Mutating a nanobody against a DNA repair methyltransferase

The target is a methylated-DNA--[protein]-cysteine S-methyltransferase from unclassified Candidatus Omnitrophota, possibly just one domain of it: MFEVPQQPVFFDFVKTPFGVFRIGATQTGVASIDFPRRWRVPKFRDKATRQVRGILKRTKDYLKYFSSRKSSPRNEPQIDWHFFTSFEERILRTLKKVPSGSVISYSALAKRAGIPRGARAVGNALNRNPIPILIPCHRVIRKNQDLGGYRMGHHWKQKLLKLEGFEVKV

The starting nanobody is: QVQLVESGGGLVQAGGSLRLSCAASGIIFSLADLAWYRQDPGKQRALVARIESRGITDYDDSVKGRFTISRDNAKNTVHLQMNSLKPEDTAVYYCNAKLGFRRGIYWGQGTQVTVSS

A model of the two together, with the target as the first chain:
């Protein structure tokens, strides 16, 4: 087996009212958003290029605005889709079109993504989403407004939906 | 561990055919996106053909109608049937598997295809 070097991922941290997120980016775009926990924040971060630093800054600004119930589409950072399978990318790109304040069922998302009867497979892909919030997997719920699962925990899903003005029954 | 092993390359005259094979191990093959890339000296690898886990295929324009990618999930193999070969098709061909989120992208060691005029 022969491995070709992948683009390096550069990490940074951003304080928000929800705590400190860790974000990761490549030259192509955002690669990860990790929810608050006790991070060891390095004193000196990286040797990132100007392009990567720009992506990281836009991501920080995005998370700060999202946390304060503000958002600006012009400031949304681009996503590095190279880490995704074609199936994952199709689902997640479709999901990005679901606006704040709206929700969609697993089956409706599957149908809209061109994968009818793929609700379980959609759920698996969402559970592995490395870029939550920017890719709004919290907006996917079961029919009858049951929350369903969430990789970062049920309380985070409720909190994010509530921030966006949607009340979900437990 | 993930292993991708290519076979089926070689020397062939223009207009001839070759069938490349790639045997995969250490992955859940049925869930992977699989592809063949080519590499010319001094250049980056370029996509030749791709087949998704659901069977949807995609081809570089230069090979459409001449090359066919297929997968055999029972044998954990992906194939590239190369027909109507041209000298321009001469390259090292690499098998590629993409497993999704943080599970990685893997490459075989490559197989040489040489098309003589």
């Amino acid at each position: 087996m022969f491995e070709v070097p992948q683009q390096p991922v550069f990490f940074d941290f951003v304080k928000t009212p929800f705590g400190v997120f860790r974000i990761g980016a490549t030259q192509t775009g955002v690669a990860s958003i990790d929810f608050p926990r006790r991070w060891r924040v390095p004193k000196f971060r990286d040797k990132a290029t100007r392009q990567v630093r720009g992506i990281l800054k836009r991501t920080k600004d995005y998370l700060k605005y999202f946390s304060s119930r503000k958002s600006s589409p012009r400031n949304e950072p681009q996503i590095d889709w190279h880490f995704f399978t074609s199936f994952e990318e199709r689902i997640l790109r479709t999901l990005k079109k679901v606006p704040s304040g709206s929700v969609i069922s697993y089956s409706a998302l599957a149908k809209r993504a061109g994968i009818p009867r793929g609700a379980r497979a959609v759920g698996n892909a969402l559970n592995r989403n490395p870029i939550p919030i920017l890719i709004p997997c919290h907006r996917v719920i079961r029919k009858n407004q049951d929350l369903g699962g969430y990789r970062m925990g049920h309380h985070w899903k409720q909190k994010l939906l509530k921030l966006e003005g949607f009340e979900v029954k437990v | 561990q993930v292993q991708l092993v290519e076979s089926g390359g070689g020397l062939v005259q223009a207009g001839g055919s070759l069938r490349l094979s790639c045997a995969a191990s250490g992955i859940i093959f049925s869930l992977a996106d699989l592809a063949w890339y080519r590499q010319d000296p001094g250049k980056q690898r370029a996509l030749v053909a791709r087949i998704e886990s659901r069977g949807i295929t995609d081809y570089d324009d230069s090979v459409k109608g001449r090359f066919t990618i297929s997968r055999d999930n029972a044998k954990n193999t992906v194939h590239l049937q190369m027909n109507s070969l041209k000298p321009e098709d001469t390259a090292v061909y690499y098998c590629n598997a993409k497993l999704g989120f943080r599970r990685g992208i893997y490459w075989g060691q490559g197989t040489q295809v040489t098309v003589s005029s």

Residues are numbered sequentially along each chain, without an antibody numbering scheme. The site centers on the target's His82 to Arg90, where helical residues flank a loop at Phe84 and Thr85. It also takes in Arg128, Pro130 and the N-terminus. At the start, the binder's CDR1 and CDR2 meet target Thr85 to Arg90, CDR3 reaches between target Phe83 and Arg128, and the framework touches the N-terminus.

Every structure and outcome here comes from a prediction model, and no binding was measured. Each candidate is compared with the working design, the best one up to that point.

What happens when Phe101 goes to Ile and Arg102 to Pro in the binder's CDR3? Phe101 makes a backbone hydrogen bond to target Phe83 and nestles among Phe84, Glu88, Leu92, Arg128 and Pro130, while Arg102 only grazes the target. The candidate ranks better and becomes the working design. Ile101 touches just Arg128, and Pro102 has no lasting contact. However, binder Arg103 gains a salt bridge to target Glu88 and hydrogen bonds to the backbones of Phe83 and Arg128. The pair seems to let Arg103 replace the ring as an anchor.

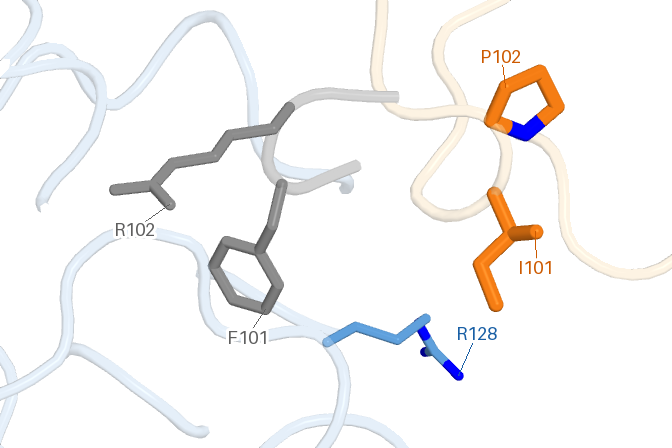
Phe101 to Ile and Arg102 to Pro near target Arg128, with the old binder laid onto the new pose, old side chains gray, new ones orange and target residues blue. In every panel, a dashed line is a polar contact in that particular model; the text follows the consensus of the predictions, so the two can differ.

How does the binder respond to Leu31 to Phe with Ile101 to Leu? Leu31, in CDR1, brushes target Thr85, and Ile101 rests against target Arg128. This candidate ranks far worse. The model cannot place it reliably, so no contacts show whether the added ring or the reshaped side chain is responsible.

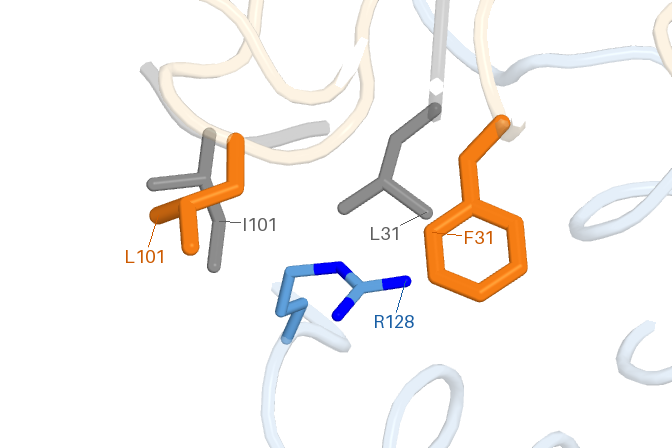
Leu31 to Phe and Ile101 to Leu, with target Arg128.

What about Leu31 to Ile with Arg103 to Lys? Binder Leu31 is marginal at target Thr85, whereas Arg103 holds its salt bridge and two hydrogen bonds and lies against target Phe84 and Pro130. The pair ranks far worse, with no dependable pose. Lysine keeps the charge but probably cannot span as many partners as arginine's broad guanidinium group, though Ile31 may contribute too.

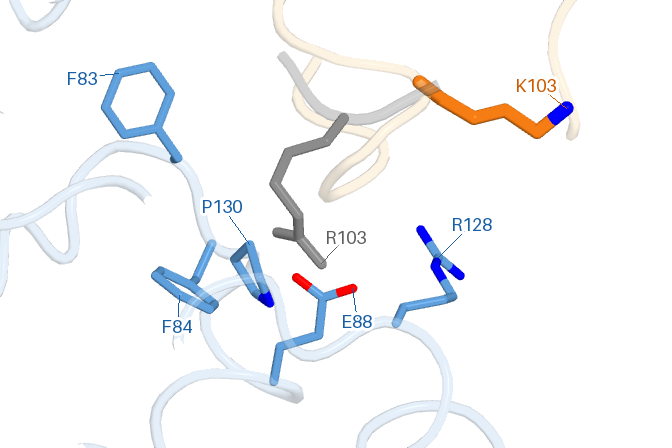
Arg103 to Lys, with target Phe83, Phe84, Glu88, Arg128 and Pro130.

How does Arg103 to Asn fare alone? Besides bonding to target Glu88 and the backbone, this binder arginine sits near the like charge of target Arg128. The mutation ranks far worse and leaves the pose uncertain. Asparagine is short and neutral, and the lost reach and bonds apparently outweigh any relief from repulsion.

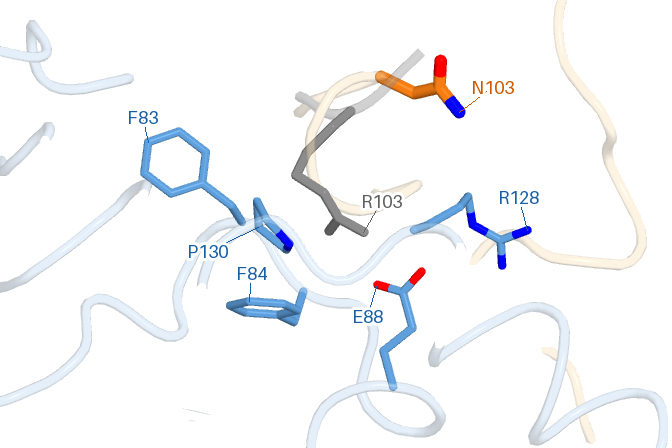
Arg103 to Asn, with target Phe83, Phe84, Glu88, Arg128 and Pro130.

What follows from Asp33 to Ile and Lys98 to Asn? Asp33, in CDR1, touches target Thr85 and hydrogen-bonds to both the side chain and backbone of Ser86. Lys98, in CDR3, bonds to the backbone of target His82 and lies along Phe84 and Thr85. Together they rank far worse, and no reliable placement emerges. Isoleucine's side chain cannot hydrogen-bond and asparagine may fall short of His82, so either could be at fault.

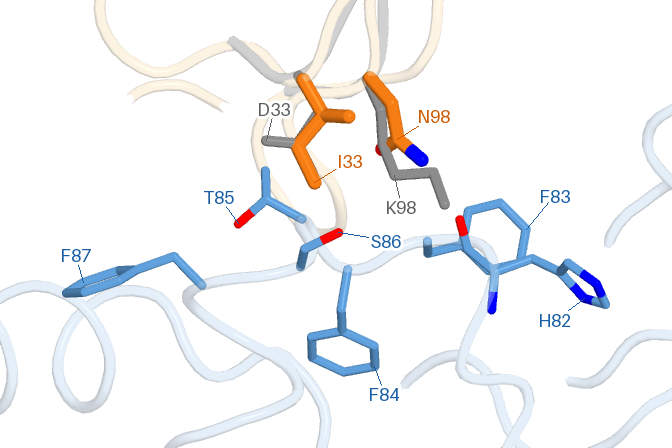
Asp33 to Ile and Lys98 to Asn laid onto the earlier pose, with target His82 through Phe87.

What does Ile101 to Leu do by itself? Binder Ile101 leans on target Arg128. The candidate ranks far worse, without a trustworthy pose, so this mutation is enough to account for the earlier result alongside Phe31. The two side chains are isomers, which suggests that shape matters: isoleucine branches next to the backbone and may help set the loop's conformation.

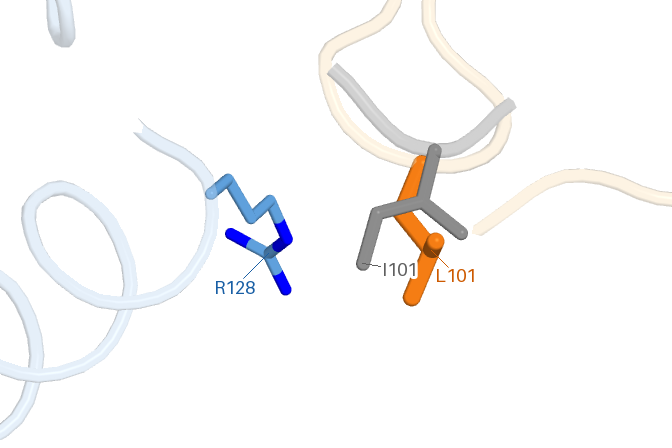
Ile101 to Leu, with target Arg128.

And Glu52 to Gln, in the binder's CDR2? Glu52 touches target Ser86 and forms a salt bridge with Arg90. The change ranks far worse, and the model settles on no clear pose. Glutamine is nearly the same size but neutral, so the carboxylate probably matters here, as a charge or as a hydrogen bond acceptor.

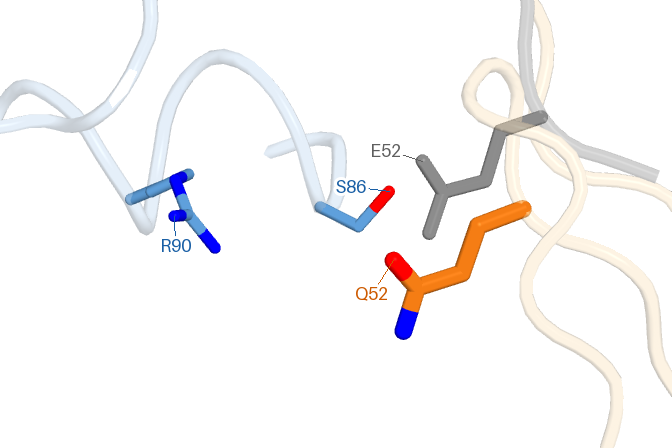
Glu52 to Gln, with target Ser86 and Arg90.

Where do Ile56 to Leu and Gly100 to Glu lead? Ile56, in CDR2, skims target Arg90, and Gly100, in CDR3, lightly touches target Thr85, Glu88 and Arg128. This combination ranks far worse and cannot be placed with confidence. A new acid near target Glu88 could be repelled or crowded, but the effect of Leu56 is not separated out.

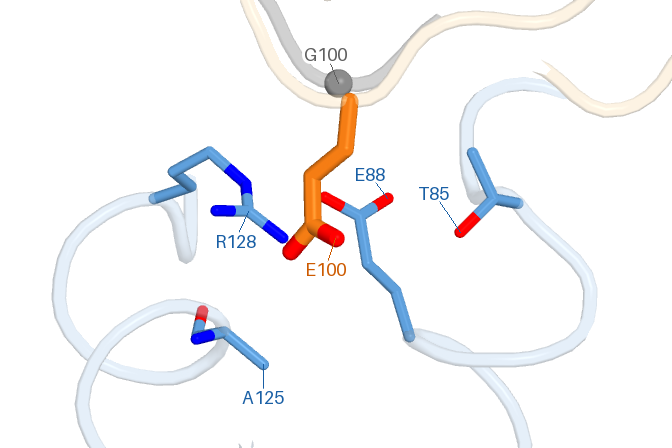
Gly100 to Glu laid onto the earlier pose, with target Thr85, Glu88, Ala125 and Arg128.

What comes of Leu99 to Ala with Gly100 to Ser? Both CDR3 residues make only glancing contacts, Leu99 with target Phe83 and Thr85, and Gly100 with Thr85, Glu88 and Arg128. The candidate ranks far better, and both mutations enter the working design. Ser100 now presses against target Arg128, while Ala99 still grazes Thr85 and binder Lys98 loses its contact there. In the framework, Arg45 gains a salt bridge to target Glu3, Ala46 meets Phe2, and Leu47 forms a backbone hydrogen bond with Met1. The two small residues may seat the binder in a way that suits the target's N-terminus, though neither can be credited alone.

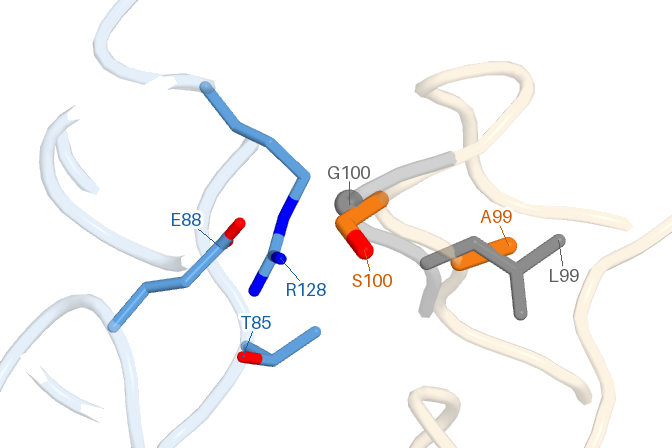
Leu99 to Ala and Gly100 to Ser, with target Thr85, Glu88 and Arg128.

How do Leu31 to Tyr and Ile105 to Leu compare? Binder Leu31 now brushes target Thr85 and Arg128, and Ile105, in CDR3, sits against target His82. They rank far worse. Tyr31 only skims target Thr85 and Asn124, and Leu105 has no steady partner, although binder Lys98 regains Thr85. Losing the His82 contact may be part of the cost.

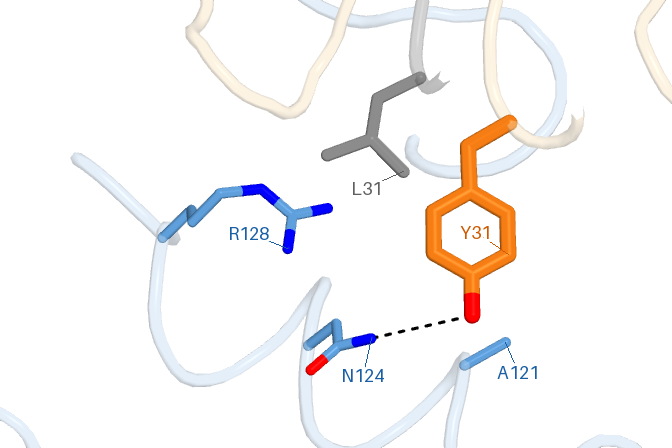
Leu31 to Tyr, with target Ala121, Asn124 and Arg128.

What if Leu31 goes to His and Lys98 to Tyr? Binder Leu31 lies at the fringe near target Thr85 and Arg128, while Lys98 bonds to the target's His82 backbone and touches Phe84. The result ranks far worse, with no credible pose. A stiff ring is unlikely to reproduce the reach of lysine's flexible chain and amine, but His31 could also be involved.

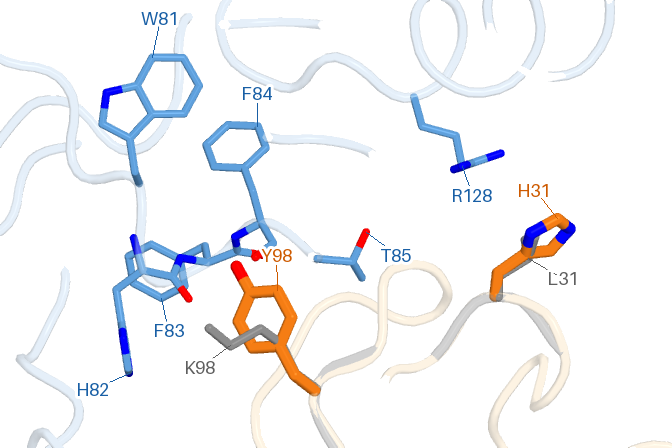
Leu31 to His and Lys98 to Tyr laid onto the earlier pose, with target Trp81 through Thr85 and Arg128.

What is the effect of Ser100 to Trp and Ile101 to Tyr? Both binder residues lie against target Arg128. The candidate ranks far worse, and the pose shifts. Trp100 contacts target Phe87, Glu88, Ala121 and Asn124, while Tyr101 keeps only a faint touch on Arg128. CDR1 and CDR2 gain contacts at target Ser86 and Phe87, but framework Tyr37 and Arg45 lose contacts with target Glu3. The added bulk seems to trade a good seating for a poorer one.

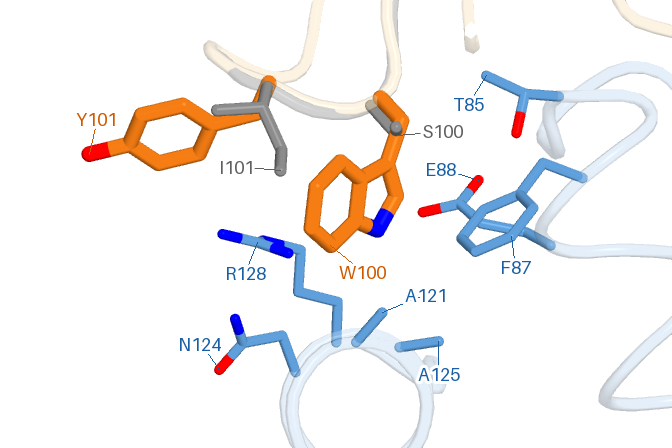
Ser100 to Trp and Ile101 to Tyr, with the old binder laid onto the new pose, among target Phe87, Glu88, Ala121, Asn124 and Arg128.

What happens with Asp33 to Phe and Glu52 to Gln? Both binder acids meet target Ser86, Asp33 through two hydrogen bonds, and Glu52 has also paired with target Arg90. This pair ranks far worse and adopts a different pose. Phe33 ends up against target Met1 and Glu3, and Gln52 has no consistent contact. Removing both carboxylates probably releases Ser86, though Gln52 alone was already costly in an earlier design.

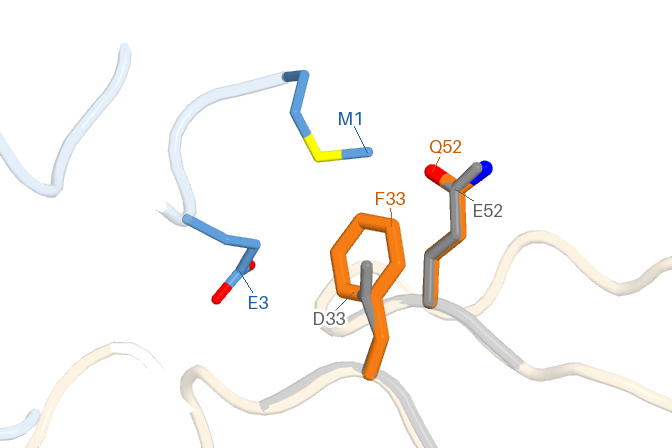
Asp33 to Phe and Glu52 to Gln, with the old binder laid onto the new pose, near target Met1 and Glu3.

How does Ile28 to Thr, in the binder's CDR1, turn out? Ile28 has no stable contact with the target. The mutation ranks better and joins the working design. Thr28 makes no stable contact either, so the interface does not explain the gain.

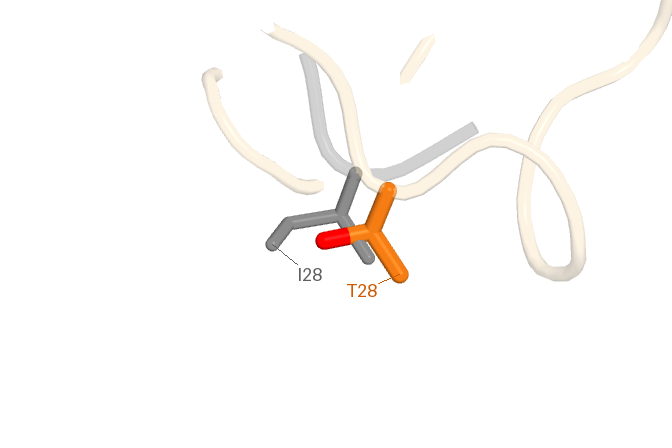
Ile28 to Thr, with no target residue close enough to be drawn.

What about Leu31 to Thr with Glu52 to His? Binder Leu31 grazes target Thr85 and Arg128. In the current pose, Glu52 touches and hydrogen-bonds to target Ser86, with no steady salt bridge to Arg90. The candidate ranks worse. His52 keeps both Ser86 interactions, and Thr31 brushes only Thr85. The contacts change too little to explain the drop, though the missing negative charge may count.

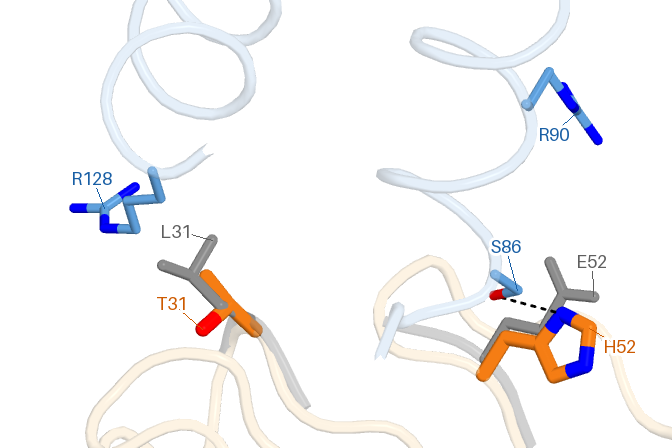
Leu31 to Thr and Glu52 to His, with target Ser86, Arg90 and Arg128.

And how does Glu52 to Tyr fare alone? Binder Glu52 lies against target Ser86 and hydrogen-bonds to it. This mutation ranks worse. Tyr52 keeps the contact without the bond, binder Asp33 loses its bond to the Ser86 side chain, and Leu47 loses packing against target Met1. Binder Arg103 gains a contact with target Phe84. As with glutamine and histidine, a neutral replacement appears to suit this spot less than the carboxylate.

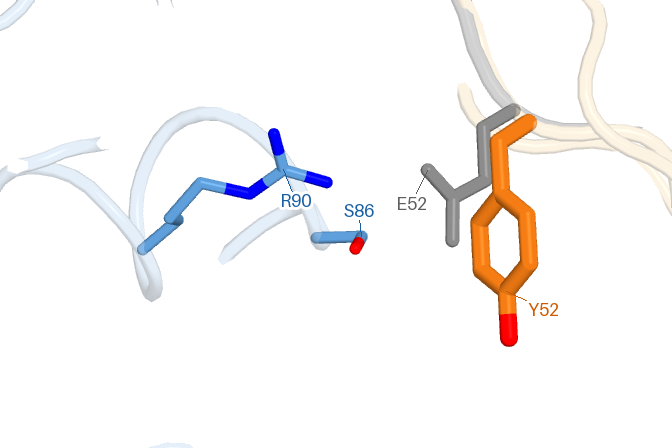
Glu52 to Tyr, with target Ser86 and Arg90.

The best design overall carries Ile28 to Thr, Leu99 to Ala, Gly100 to Ser, Phe101 to Ile and Arg102 to Pro. It ranks far better than the start, and its interface is predicted with confidence.

Its sequence is: QVQLVESGGGLVQAGGSLRLSCAASGITFSLADLAWYRQDPGKQRALVARIESRGITDYDDSVKGRFTISRDNAKNTVHLQMNSLKPEDTAVYYCNAKASIPRGIYWGQGTQVTVSS

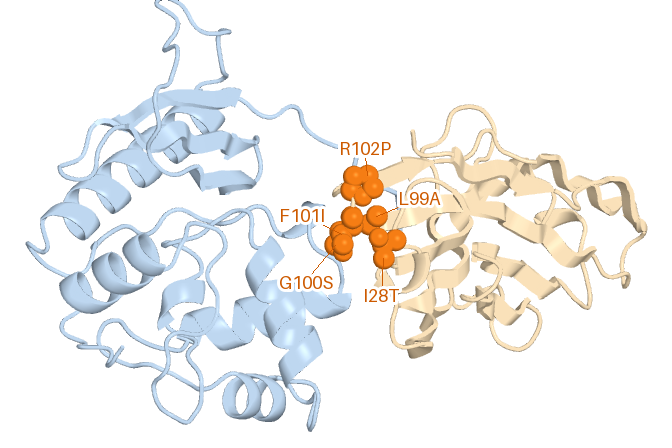
The final complex, with the target pale blue, the binder pale orange and the side chains that differ from the start as orange spheres.

So what does this target want from a binder? The predictions favor arginine at binder position 103, linking target Glu88 with the backbones of Phe83 and Arg128. They favor acids at binder positions 33 and 52 around target Ser86, and Lys98 and Ile105 beside target His82, although 33, 98 and 105 were only changed alongside other positions. In CDR3, the preferred run is small Ala99 and Ser100, branched Ile101 and then Pro102, with Ser100 and Ile101 against target Arg128. Binder Arg54 meets target Phe87, and framework Tyr37, Gln44 to Leu47 and Trp107 hold target Met1 to Glu3, though these residues were never varied. Away from the interface, threonine is preferred over isoleucine at binder position 28.

The predictions argue against shortening binder Arg103, neutralizing Glu52, putting leucine at 101 or placing large rings at both 100 and 101. Every candidate that changed Leu31 also ranks lower, though each carried a second mutation. Even swaps that look conservative can be costly at this site.